Student: A phenylalanine on a strand, with a cysteine-bearing loop and acidic residues nearby, marks this site on peptide methionine sulfoxide reductase MsrB.

The target sequence is: MSRDEPRFDPERDEEWRSRLTPLQYHVTREGGTERPGTGSLNMEDRDGDYFCICCGNLLFTSQMKYDSGCGWPAFHTEHPEAGIRRLEDTSHGMVRVEVRCKDCDAHLGHVFDDGPLSLGGERYCINSASLDFVPEASQ

The starting nanobody is: QVQLVESGGGLVRTGGSLRLSCAASGSTSGYLFTKWYRQAPGLQREWIATIPLNGPNFYASSVEGRFTGSRENEETVYLYLNNLEPEDTAVYYCEVYDRSDRKTYWGQGTQVTVSS

How do they meet?

Tutor: All structures and binding changes here come from computation, not measurement. That phenylalanine is target F51, touched by binder L32, F33 and Y97. Binder W47, T50 and F58 meet the loop around target C55, while binder K35, R99 and R102 form salt bridges with target D103, D49 and E136, respectively.

Student: What does the binder mutation L32→V do?

Tutor: It is predicted to impair binding. This CDR1 position still touches target F51 and V134, so the contacts offer no clear explanation. The shorter valine may fit less snugly.

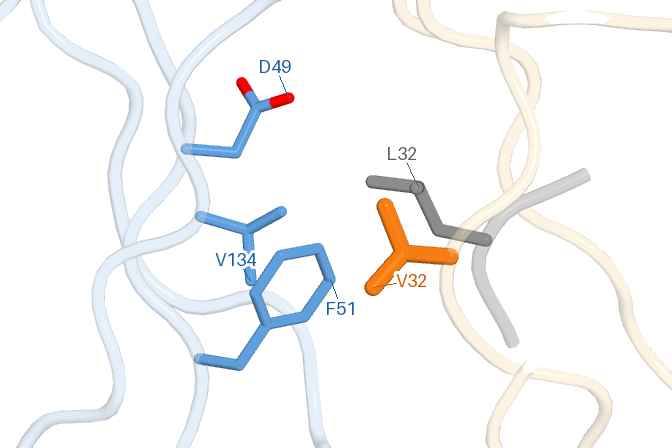
L32→V beside target D49, F51 and V134, with the old side chain gray, the new one orange and target residues blue. The close-ups each come from a single predicted structure, whose polar contacts are dashed; the discussion ignores those that don't recur across predictions.

Student: And T50→D, in CDR2?

Tutor: That variant ranks far lower. Threonine hydrogen-bonds to the backbone of target C55, whereas the aspartate variant has no reliable placement. A charge may be costly so close to the loop.

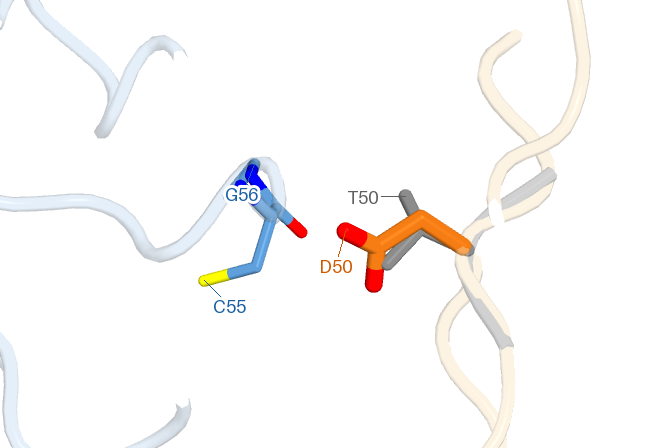
T50→D laid onto the earlier pose, near target C55 and G56.

Student: What about R102→A, in CDR3?

Tutor: Predicted binding falls sharply. Arginine forms a salt bridge with target E136, and its backbone hydrogen-bonds to target H79. The variant's pose is uncertain, but alanine cannot supply the charge, which probably matters.

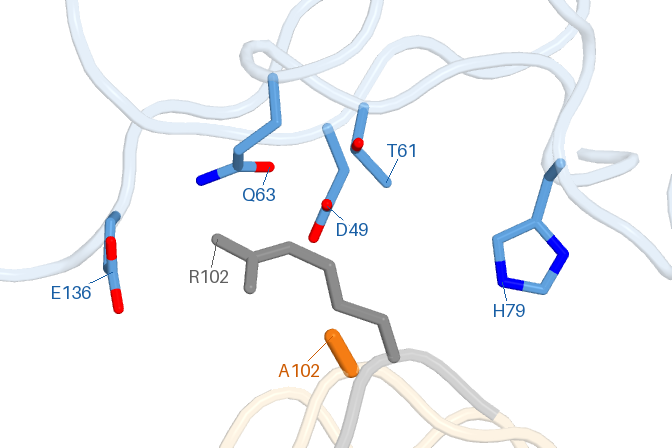
R102→A with target D49, T61, Q63, H79 and E136.

Student: How does T50→G fare?

Tutor: It ranks far lower, with no dependable pose. Glycine has no hydroxyl to offer the backbone of target C55. Since it adds no charge, losing threonine itself may account for much of the aspartate result too.

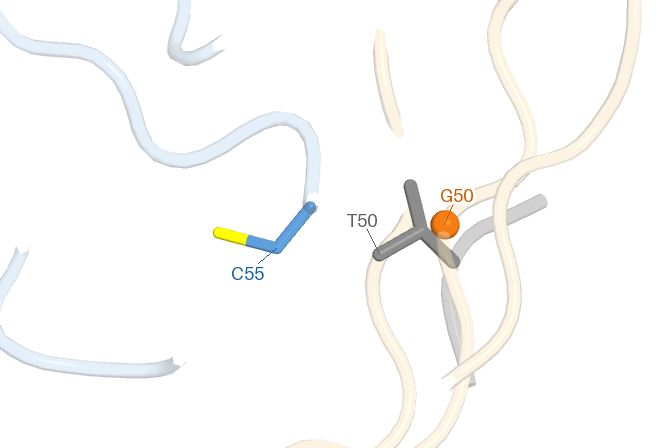
T50→G next to target C55.

Student: What happens with F33→L, in CDR1?

Tutor: It is predicted to improve binding, and this variant becomes the working design. Leucine keeps the contact with target F51, and binder T50 now rests against target G56. A smaller hydrophobic side chain may let the surfaces settle together.

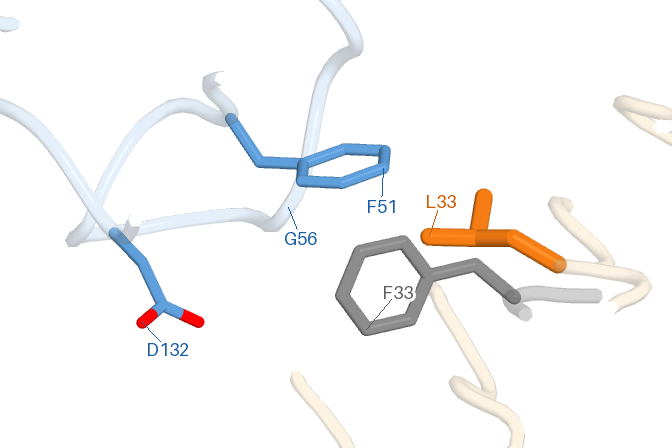
F33→L among target F51, G56 and D132.

Student: From there, what about P52→G/F58→M?

Tutor: The pair ranks far below the working design and cannot be placed reliably. In CDR2, F58 lies against target C54, C55 and G56, while P52 makes no lasting contact. Glycine might loosen a loop that proline stiffens, but the two effects are not separated.

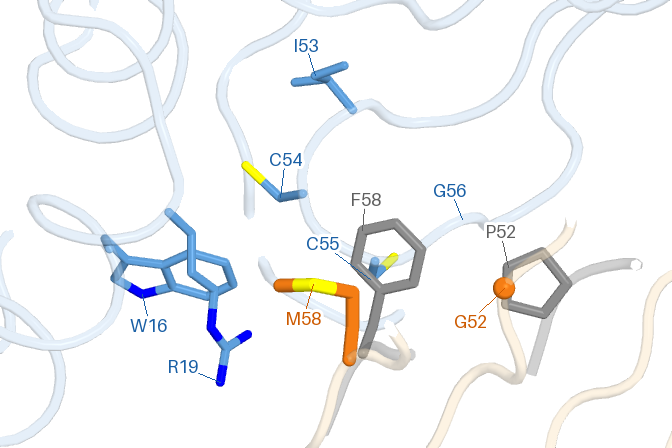
P52→G/F58→M laid onto the earlier pose, near target R19, C54, C55 and G56.

Student: And L33→F/L53→I?

Tutor: This is predicted to impair binding. Binder position 53 has no steady contact either way. The restored phenylalanine still meets target F51, but binder T50 loses target G56. That fits the earlier preference for leucine at 33, although L53→I may contribute.

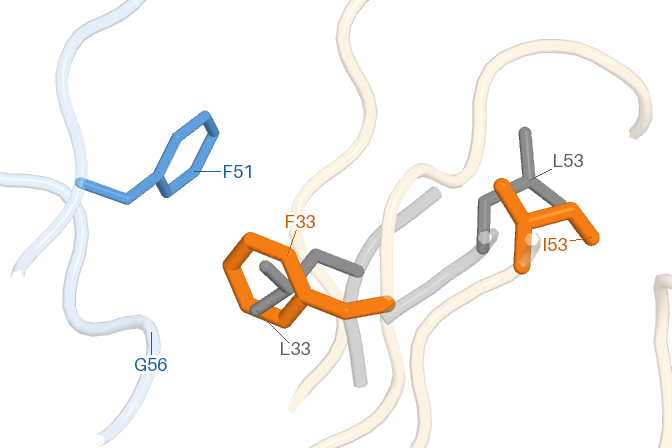
L33→F/L53→I with target F51 and G56.

Student: What does Y31→N/T50→S do?

Tutor: It ranks much lower. Serine keeps the hydrogen bond to target C55's backbone but loses the contact with target G56, and binder position 31 no longer grazes target F51. Binder R102 gains a salt bridge to target D49, apparently without compensating. Threonine's methyl group may matter, though neither mutation is isolated.

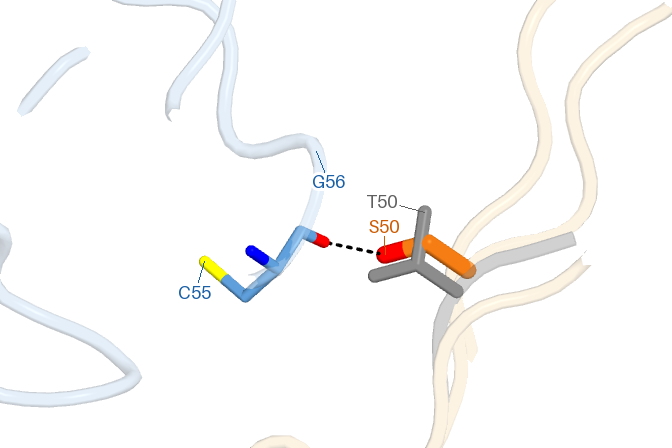
T50→S beside target C55 and G56.

Student: How about F58→M/Y97→F?

Tutor: A large loss of binding is predicted, with no trustworthy pose. Y97, in CDR3, nestles against target D49, F51 and L58 and hydrogen-bonds to that aspartate. Phenylalanine keeps the ring but lacks the hydroxyl, a plausible cost, though the binder also gives up its ring against the cysteine loop.

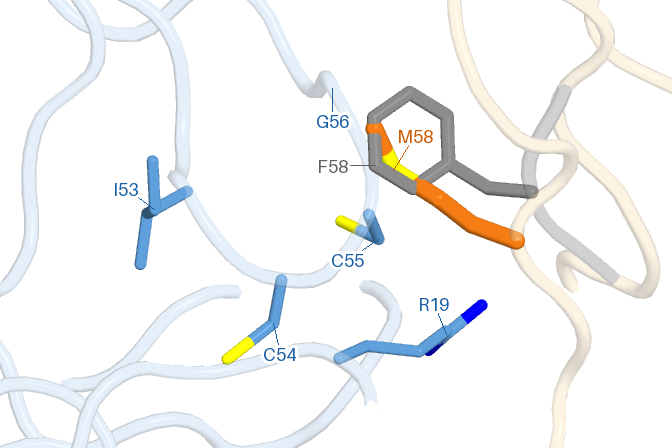
F58→M with target R19, I53, C54, C55 and G56.

Student: And N54→E/F58→M?

Tutor: This variant ranks higher, and both mutations join the working design. Methionine keeps target C55, gives up target C54 and G56, and reaches target R19, perhaps through its flexibility. Binder T50 also loses target G56, and binder position 54 has no steady contact before or after, so the source of the gain is unclear. Still, methionine's acceptance here casts suspicion on its earlier partners, P52→G and Y97→F.

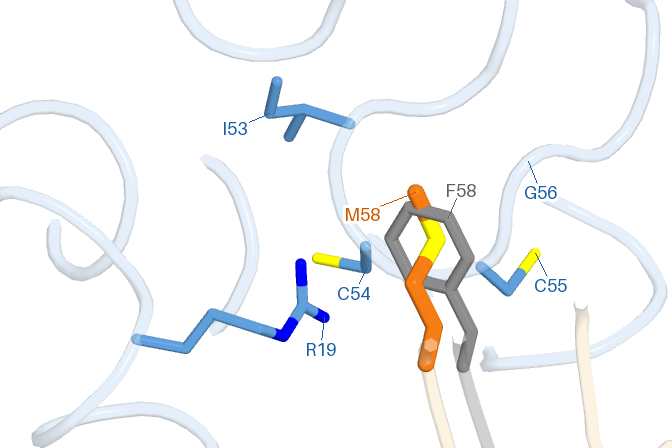
F58→M beside target R19 and the loop from I53 to G56.

Student: What about Y97→K alone?

Tutor: It is predicted to impair binding severely, leaving the pose unresolved. Lysine could in principle pair with target D49, but it lacks tyrosine's broad face for target F51 and L58. This spot seems to need more than a complementary charge.

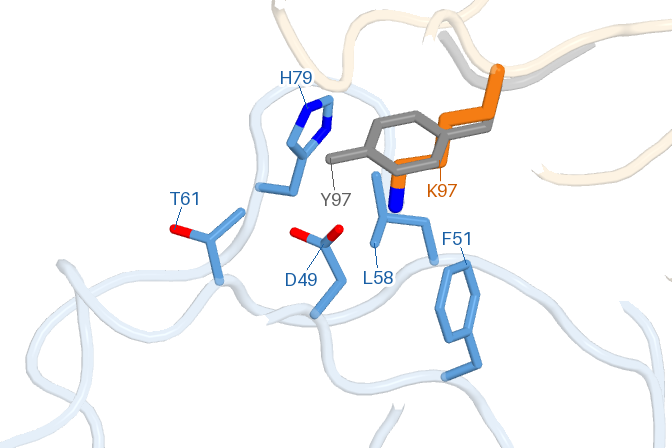
Y97→K laid onto the earlier pose, near target D49, F51 and L58.

Student: What comes of L32→I/T50→I?

Tutor: The variant ranks far lower and finds no convincing placement. Isoleucine at 50 has no hydroxyl for target C55's backbone, and at 32 it shifts the branch point of a side chain touching target F51 and V134. Either could hurt, as other replacements at each position also rank lower.

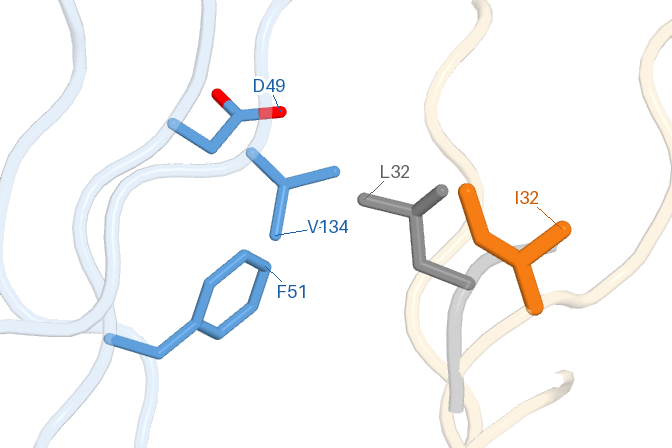
L32→I laid onto the earlier pose, by target D49, F51 and V134.

Student: And Y31→I/L33→I?

Tutor: Together they are predicted to improve binding, and both are carried forward. Binder position 31 has no persistent contact in either form. Position 33 keeps target F51 but releases target G56, which binder M58 now touches. The neighbors may share the surface better, but neither mutation can take sole credit.

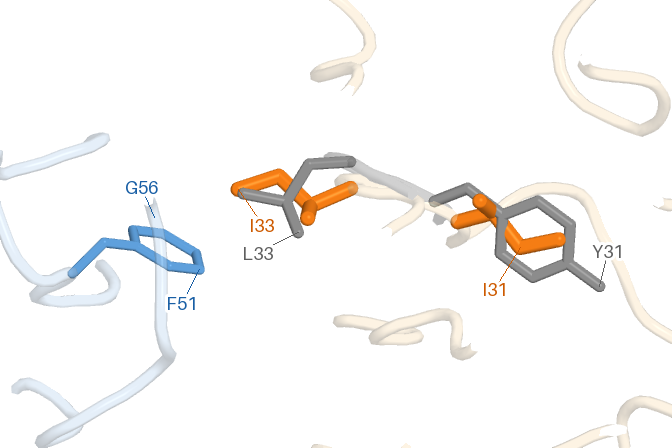
Y31→I/L33→I with target F51 and G56.

Student: How does I33→A/Y97→G compare?

Tutor: It ranks far below the new working design, with no reliable pose. Both original side chains lean on target F51, and tyrosine also hydrogen-bonds to target D49. Trimming both probably strips much of the hydrophobic cover from that patch.

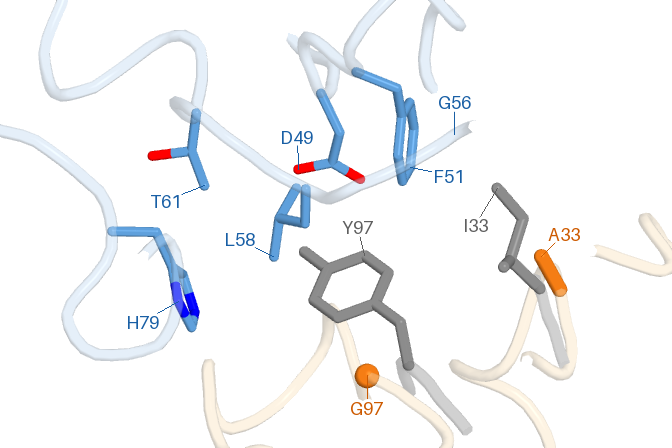
I33→A/Y97→G laid onto the earlier pose, around target D49, F51, G56 and L58.

Student: What about K35→D/R99→H?

Tutor: Predicted binding drops steeply, and the placement is uncertain. K35, in CDR1, hydrogen-bonds to target N57 and pairs with target D103, despite the like charge of target K102 nearby. Aspartate would probably repel that acidic partner. In CDR3, R99 pairs with target D49 and hydrogen-bonds to the backbone of target V134 and P135, which a shorter, mostly neutral histidine is unlikely to match.

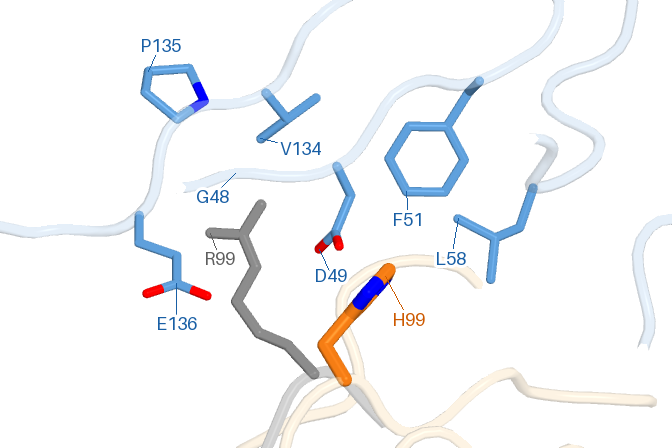
R99→H laid onto the earlier pose, near target D49, V134, P135 and E136.

Student: And R99→N/R102→D?

Tutor: These are predicted to impair binding greatly, and no credible pose emerges. In the working design, R102 touches target T61 and hydrogen-bonds to target Q63, besides reaching target H79 and E136. Replacing both arginines removes the partners of target D49 and E136 and adds a negative charge, which this acidic patch likely disfavors.

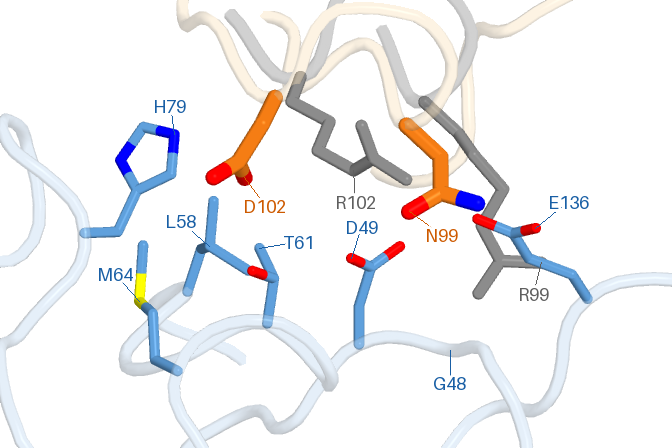
R99→N/R102→D laid onto the earlier pose, near target D49, T61, H79 and E136.

Student: Which design ranks highest overall?

Tutor: The one carrying Y31→I/F33→I/N54→E/F58→M, which ranks far above the start and has a confidently predicted interface.

Its sequence is: QVQLVESGGGLVRTGGSLRLSCAASGSTSGILITKWYRQAPGLQREWIATIPLEGPNMYASSVEGRFTGSRENEETVYLYLNNLEPEDTAVYYCEVYDRSDRKTYWGQGTQVTVSS

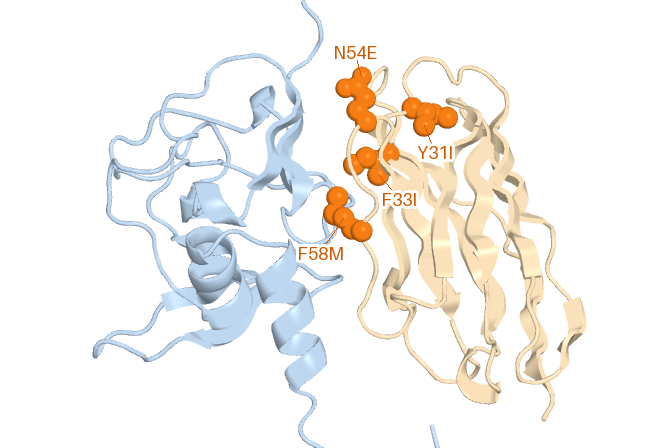
The whole final complex, with the target pale blue, the binder pale orange and side chains that differ from the start as orange spheres.

Student: So what does this target want from a binder?

Tutor: The predictions favor hydrophobic cover for target F51, from binder leucine at 32, leucine or isoleucine rather than phenylalanine at 33, and tyrosine at 97, whose hydroxyl can also reach target D49. At the cysteine loop they favor threonine at binder position 50, alongside W47, and accept methionine at 58, at least with E54.

Around these contacts, they favor keeping binder K35, R99 and R102 opposite target D103, D49 and E136. They argue against removing or reversing those charges, replacing binder T50 or Y97, or shortening L32, and, less certainly, against putting glycine in place of P52.